Side-chain swaps in a nanobody against a Microbispora STAS domain-containing protein

The target is a STAS domain-containing protein from Microbispora, with this sequence: MRIQITSAEPALTVALGGDLDRAGVPEFRAFLSRTLAAHPPGPVRVDLSEVGFMDCAGSRSLLWADARVREWGGTATFARPSPPVLRLLRLLGLDRTLLLCGGDVATPTPVPTAVPTTGPAAAGREVRPGRD

The starting binder is a nanobody (VHH): EVQLVESGGGQVETGGSLRLSCQASGSTSDILNLAWFRQRPGKEREFVATIYIVLDYITYGSSVKGRFTISRDNAKSTVYLQMNSLKPEDTAVYYCYAKAGNRESWGQGTQVTVSS

Modelled complex:
Amino acid sequence: MRIQITSAEPALTVALGGDLDRAGVPEFRAFLSRTLAAHPPGPVRVDLSEVGFMDCAGSRSLLWADARVREWGGTATFARPSPPVLRLLRLLGLDRTLLLCGGDVATPTPVPTAVPTTGPAAAGREVRPGRD
Amino acid sequence: EVQLVESGGGQVETGGSLRLSCQASGSTSDILNLAWFRQRPGKEREFVATIYIVLDYITYGSSVKGRFTISRDNAKSTVYLQMNSLKPEDTAVYYCYAKAGNRESWGQGTQVTVSS
Repeated sequence: MRIQITSAEPALTVALGGDLDRAGVPEFRAFLSRTLAAHPPGPVRVDLSEVGFMDCAGSRSLLWADARVREWGGTATFARPSPPVLRLLRLLGLDRTLLLCGGDVATPTPVPTAVPTTGPAAAGREVRPGRD
Repeated sequence: EVQLVESGGGQVETGGSLRLSCQASGSTSDILNLAWFRQRPGKEREFVATIYIVLDYITYGSSVKGRFTISRDNAKSTVYLQMNSLKPEDTAVYYCYAKAGNRESWGQGTQVTVSS
């Protein structure tokens, strides 16, 4: 299904639908760039609730969008990924990098968040991995 | 679990270069992300660079993009940070980071000091 993109104000929400894949990524990138250029820096919500399919190119585009919003001066959240999209993001290791929200998303630990400074790696070496 | 040991830190003049290394050991086959963070004096820890292994994709913090390069050697389970065109603002403790499954591991850190 061809990608569908809309936006809403006053908090910028960019809603994606259909397929976020190699064919759809250029349109998403162009749309986001134009949208950011037209607004003062601030929070951006990328709504994934209507994305039915996403591949590796789509996943890379979310990392690109996160970086682009930061360079513009804002903060991106990636909202309501469907269960299959969320599973893909977790398998790719993006679930701790991107600020995810909505659906069955656990609270993320964003890459720039506080590092556990009270538990050096040596102190944690004896902790055995839990079952899960 | 994954253990991380950094090396390669030191003192260098403005405009100089350093290469940091991070040796990973233990259950390294499960690693999804390898990254570098730093903590500058009086600042919170900040993102420097990440390799997303499965996605085969690299991201950089805006302040280091174009000057720093992250890479890895799979055979040696080692991640590197090549730091060029160093500035006094790059003075920090640099930490290696790995995400394996749901678990995060951090190194002890290595000091980088860039003098004027």

The site centres on two stretches of the target: a helix bearing Cys56, Ser59, Arg60 and Leu63, and the segment from Arg90 to Thr97, which mixes leucines and charged residues around a loop glycine, Gly93. In the starting model, the binder's CDR2 lies against the helix and the leucines, CDR1 meets Gly93, and CDR3 pairs with the charges of Asp95 and Arg96. The binder's framework also reaches target Glu71, Val111, Val115 and Pro116.

All structures and outcomes here are computed rather than measured, with each change in binding reflecting how a structure prediction rates that variant's interface. Each variant is made from, and compared with, the best design so far, called the parent sequence. Numbering is sequential along each chain and follows no antibody scheme.

Leu55→Ser, in CDR2, lowers predicted affinity. The leucine sits among target Cys56, Ser59, Arg60, Leu92 and Leu94, and its backbone hydrogen-bonds to Arg60. With serine, the binder cannot be placed with confidence. Serine could offer the same backbone bond, so the likely loss is the nonpolar bulk that bridges the two stretches of the site.

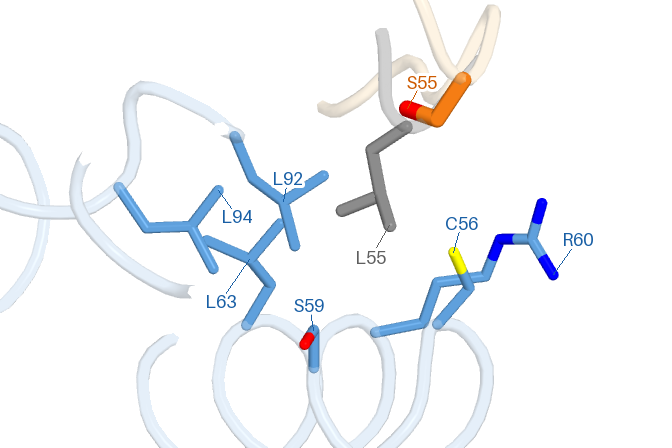
Leu55→Ser laid onto the parent's pose, with the old side chain in gray, the new one in orange, and target residues including Cys56, Arg60, Leu92 and Leu94 in blue. Here and below, any dashes link polar atoms that lie close in one sampled model; the text goes by what most predictions agree on, which may be fewer bonds.

Tyr52→Ser, also in CDR2, gives a poorer predicted binder. The tyrosine rests against target Leu63, Leu94 and Thr97 and hydrogen-bonds to Thr97, whereas the variant has no reliable modelled position. Serine keeps a hydroxyl, but probably has neither the reach for that bond nor the surface to cover the leucines.

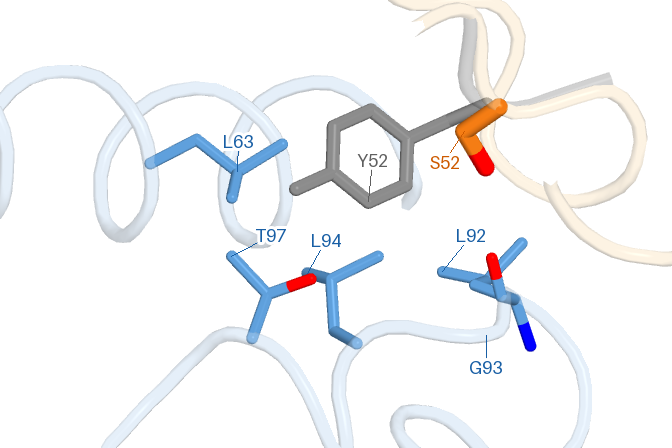
Tyr52→Ser laid onto the parent's pose, near target Leu63, Leu94 and Thr97.

Lys99→Tyr, in CDR3, is predicted to strengthen binding greatly. The lysine forms a salt bridge with target Asp95 and touches Arg96. Tyrosine replaces the salt bridge with a hydrogen bond to Asp95 and lies across Gly93, Asp95 and Arg96 as the binder shifts. Its ring may suit this spot because it covers more surface and satisfies the aspartate without putting a positive charge beside the arginine. This variant becomes the parent sequence.

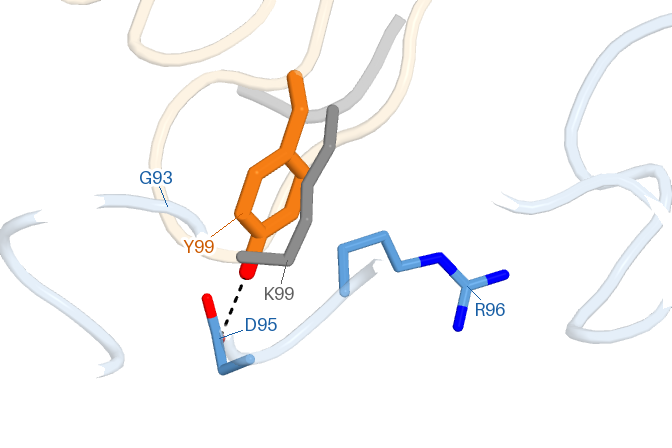
Lys99→Tyr beside target Gly93, Asp95 and Arg96.

With Tyr52→Ile, predicted affinity is far lower. The parent's ring contacts target Leu63, Leu94 and Thr97, but the isoleucine variant yields no trustworthy arrangement to compare. Hydrophobicity alone appears insufficient here, since isoleucine is shorter, lacks a flat face and cannot make the side-chain hydrogen bond to Thr97.

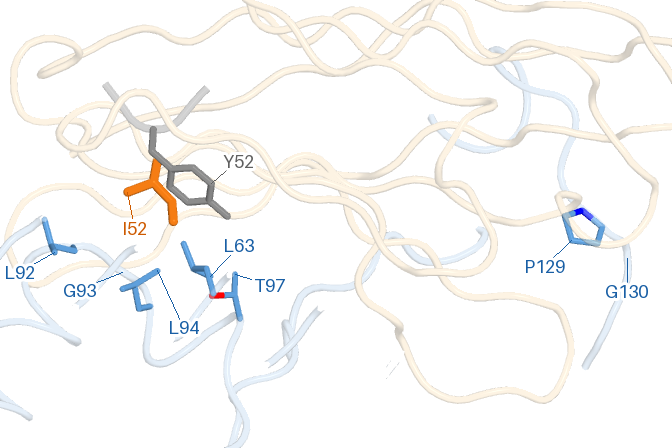
Tyr52→Ile with target residues including Leu63, Leu94 and Thr97.

Leu32→Glu, in CDR1, is predicted to be severely damaging. Leucine lies against target Gly93, and with glutamate the binder's placement becomes uncertain. A glycine leaves the backbone exposed, and a carboxylate may be poorly accommodated near its carbonyl oxygen and those of its neighbours.

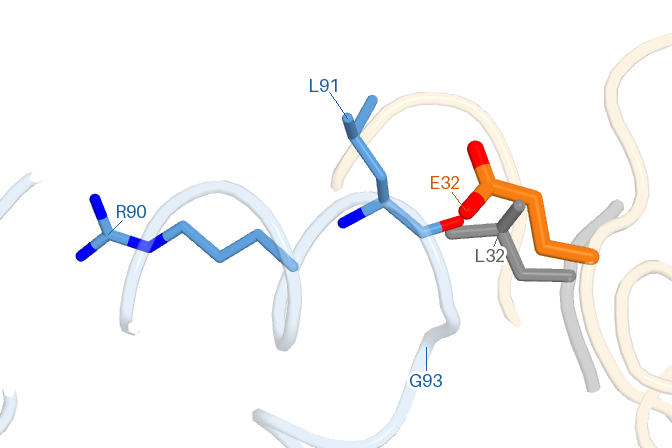
Leu32→Glu overlaid on the parent's pose, near target Arg90, Leu91 and Gly93.

Tyr57→Arg, in CDR2, makes a much poorer predicted binder. The tyrosine leans on Arg60 and Leu63 of the target helix, and the variant settles into no dependable pose. A plausible reading is that the swap both removes an aromatic surface and brings a positive charge up against target Arg60.

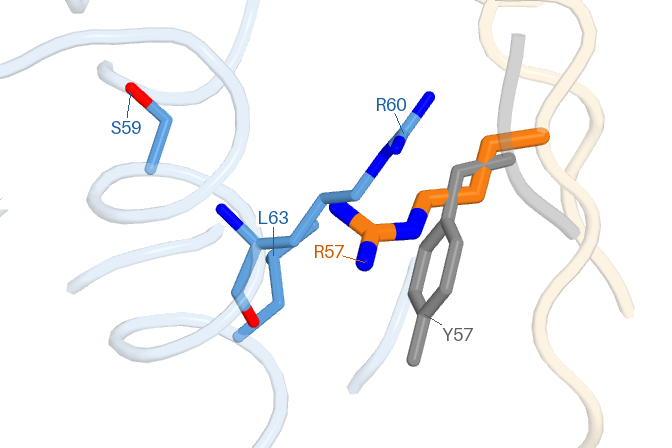
Tyr57→Arg overlaid on the parent's pose, near target Ser59, Arg60 and Leu63.

Tyr99→Trp is predicted to weaken binding. Tryptophan keeps the contact with target Arg96 but loses those with Gly93 and Asp95, including the hydrogen bond. The binder moves and its Tyr97 gains a hydrogen bond to target Arg96, which apparently does not compensate. This suggests that tyrosine's shape and hydroxyl matter beyond its being aromatic.

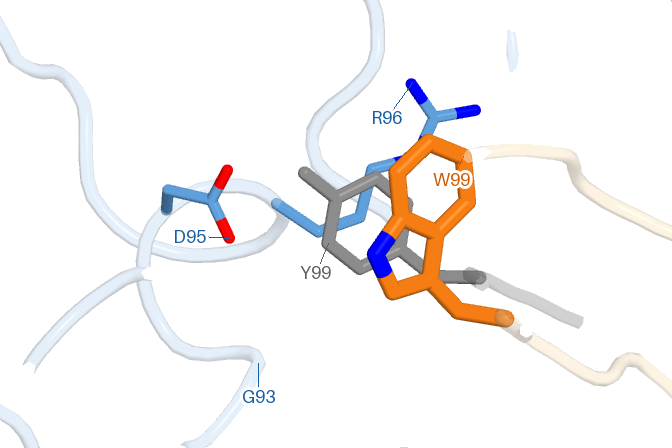
Tyr99→Trp beside target Gly93, Asp95 and Arg96.

Predicted affinity is lower with Asn33→Val, in CDR1. Asparagine both touches target Gly93 and hydrogen-bonds to its backbone. In a shifted pose, valine still touches the glycine but has no polar group for the bond. Since the two side chains are similar in size, the missing bond is the likeliest cause.

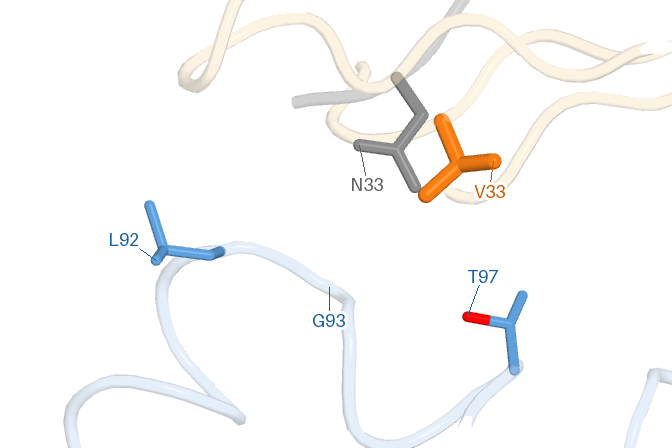
Asn33→Val with target Leu92, Gly93 and Thr97.

Tyr99→Ile sharply reduces predicted affinity. Of the tyrosine's target partners, Gly93, Asp95 and Arg96, isoleucine retains only the arginine. The binder repositions, bringing its framework Trp106 against target Pro116. Like tryptophan, isoleucine forfeits the Asp95 hydrogen bond, and its larger penalty may reflect the lack of a broad ring as well.

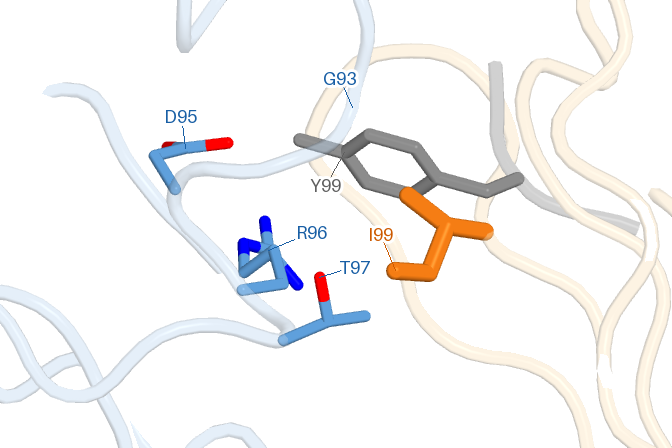
Tyr99→Ile with target Gly93, Asp95, Arg96 and Thr97.

Val54→Met, in CDR2, is predicted to be tolerated, with binding about unchanged. Valine sits against target Leu92, while methionine, after a shift in pose, only grazes Leu91 and Leu92. The longer, flexible chain seems to suit the nonpolar surroundings without finding a snug fit. The parent sequence keeps valine.

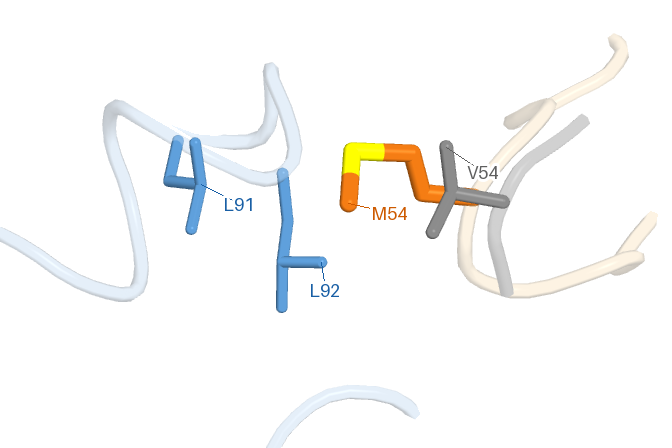
Val54→Met beside target Leu91 and Leu92.

Leu32→Lys gives a better predicted binder. The pose adjusts, and lysine preserves the contact with target Gly93 while adding a hydrogen bond to the backbone of Arg90. Its hydrocarbon stem can stand in for leucine, and its amine can donate to a carbonyl oxygen. A preference for a donor here would also explain the result with glutamate. Lys32 joins Tyr99 in the parent sequence.

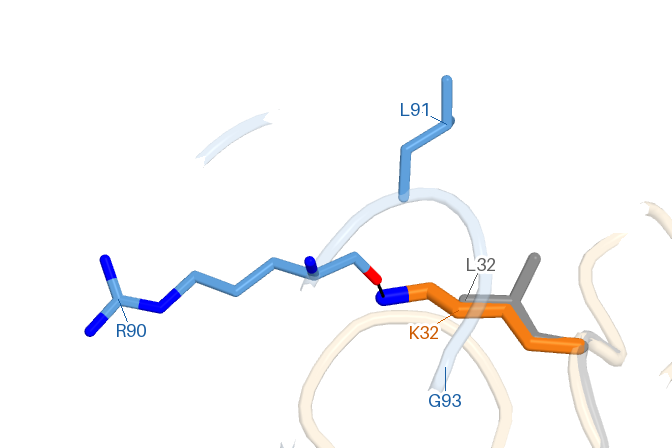
Leu32→Lys near target Arg90, Leu91 and Gly93, with the previous binder laid onto the new pose.

Asp56→Tyr, in CDR2, leaves predicted affinity essentially where it was. The aspartate only brushes target Arg60. In the variant's altered pose, the tyrosine hydrogen-bonds to Arg60 through its own backbone, so the ring itself appears to contribute little. The swap is not carried forward.

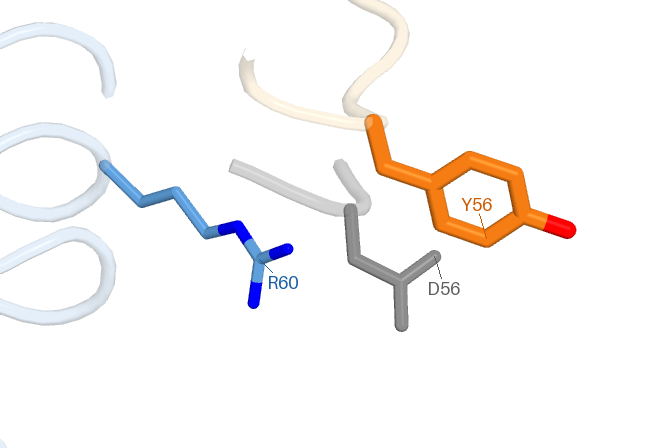
Asp56→Tyr beside target Arg60.

Val54→Leu is predicted to be advantageous. As the binder resettles, this position trades contact with target Leu92 for contact with Leu91. Leucine reaches farther than valine and is less flexible than methionine, which may let it fit more closely, though the exchange of contacts does not by itself explain the gain. The parent sequence now carries Lys32, Leu54 and Tyr99.

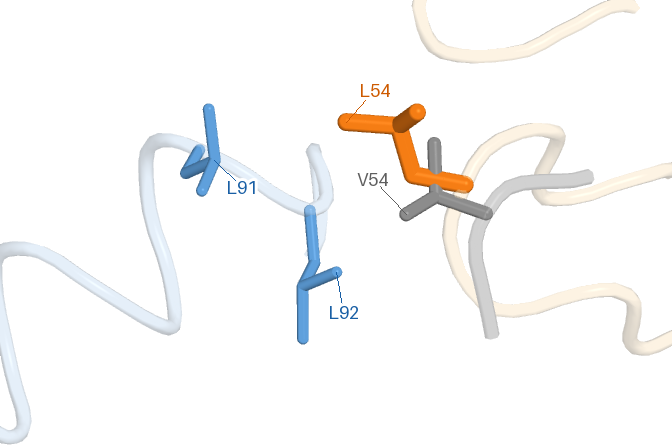
Val54→Leu beside target Leu91 and Leu92.

Tyr52→Val lowers predicted affinity. Valine still meets target Leu63 and Leu94 but loses both the contact and the hydrogen bond with Thr97. The interface rearranges around it: binder Asn33 picks up a hydrogen bond to target Thr97, binder Leu54 moves from target Leu91 to Leu92, and binder Leu55 gains contact with target Leu94. These adjustments seem unable to replace a side chain that provides packing and polar bonding together.

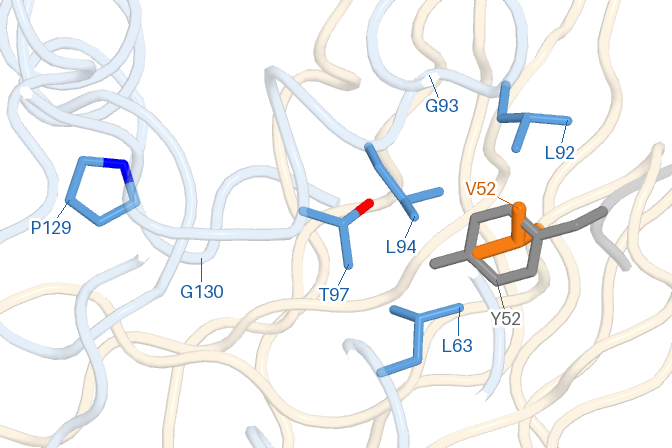
Tyr52→Val with target residues including Leu63, Leu92, Leu94 and Thr97.

Tyr52→Asn is predicted to weaken binding greatly. The tyrosine's hold on target Leu63, Leu94 and Thr97 gives way to a complex too uncertain to interpret. Asparagine can form hydrogen bonds, but is probably too short and too polar for this leucine-lined surface.

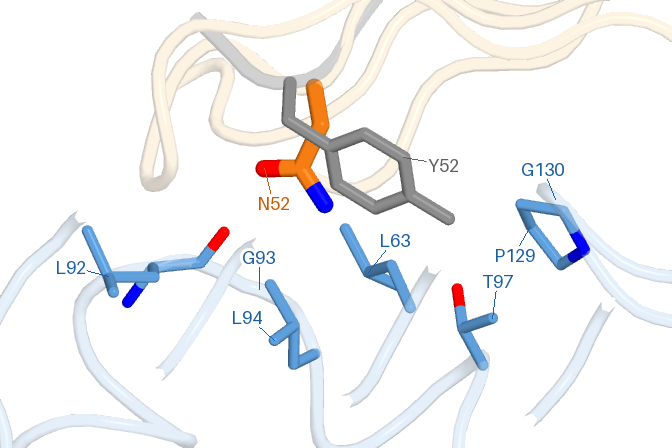
Tyr52→Asn superimposed on the parent's pose, near target Leu63, Leu94 and Thr97.

The Leu55→Glu variant is a far poorer predicted binder. In the current parent, the leucine nestles among target Cys56, Ser59, Arg60 and Leu92, with its backbone bonded to Arg60. Although glutamate could in principle pair with that arginine, no convincing pose emerges. Together with the serine result, this points to a need for nonpolar bulk.

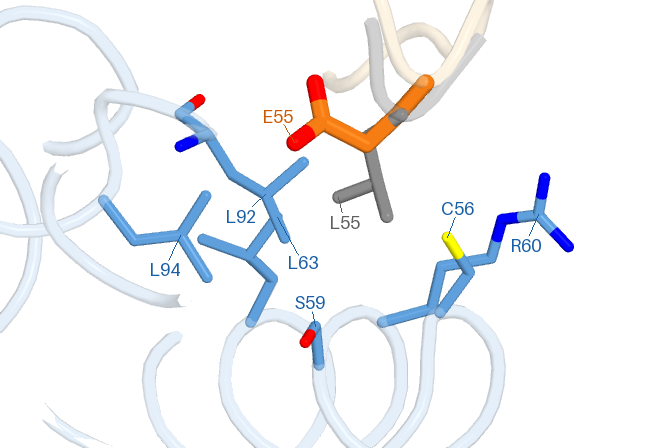
Leu55→Glu superimposed on the parent's pose, near target Cys56, Ser59, Arg60 and Leu92.

Tyr57→Trp is predicted to be roughly neutral. The binder shifts, and tryptophan stays against target Arg60 while giving up Leu63. Set beside the arginine variant, this suggests that an uncharged ring against Arg60 is what matters most at this position. The parent sequence keeps tyrosine.

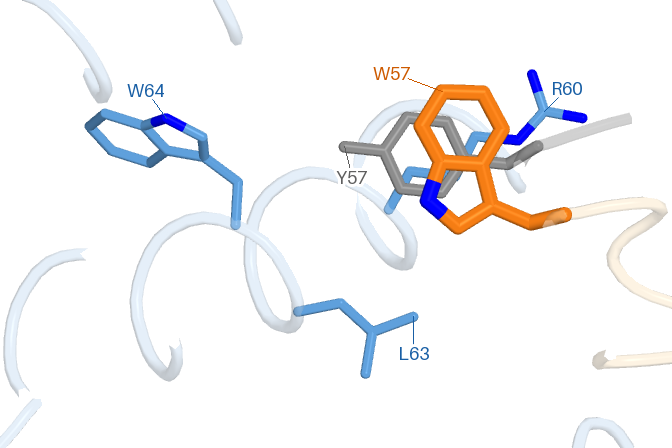
Tyr57→Trp with target Arg60, Leu63 and Trp64.

The best design overall combines Leu32→Lys, Val54→Leu and Lys99→Tyr. Its predicted affinity is far higher than that of the starting nanobody, and its interface is modelled with confidence.

Its sequence is: EVQLVESGGGQVETGGSLRLSCQASGSTSDIKNLAWFRQRPGKEREFVATIYILLDYITYGSSVKGRFTISRDNAKSTVYLQMNSLKPEDTAVYYCYAYAGNRESWGQGTQVTVSS

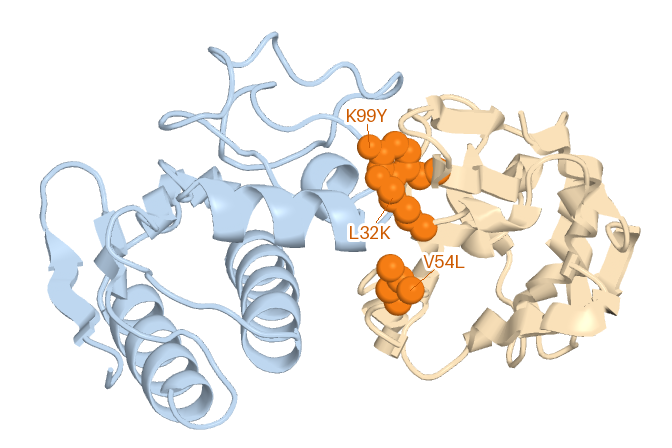
The whole final complex, with the target in pale blue, the binder in pale orange, and the binder's changed side chains, Lys32, Leu54 and Tyr99, as orange spheres.

The predictions favor a binder that covers the target's leucines and neighbouring helix with nonpolar and aromatic CDR2 side chains. Binder position 52 does best with tyrosine, which spans target Leu63 and Leu94 and bonds to Thr97. Leucine is preferred at binder position 55, between the helix and target Leu92, and at position 54, against target Leu91. Binder position 57 accepts tyrosine or tryptophan against target Arg60, while position 56 shows no preference between aspartate and tyrosine.

Beside that patch, the predictions favor side chains that both pack around target Gly93 and make a hydrogen bond: binder Lys32 to the target's Arg90 backbone, binder Asn33 to its Gly93 backbone, and binder Tyr99 to its Asp95. The last of these brings the largest predicted gain. The starting salt bridges appear dispensable, as none remains in the final interface, where the framework's contribution is binder Glu44 against target Val115.

The changes to avoid in the binder, by these predictions, are smaller side chains at 52, whether polar or aliphatic, serine or glutamate at 55, a negative charge at 32, a positive charge at 57, and swaps at 33 or 99 that give up the hydrogen bond.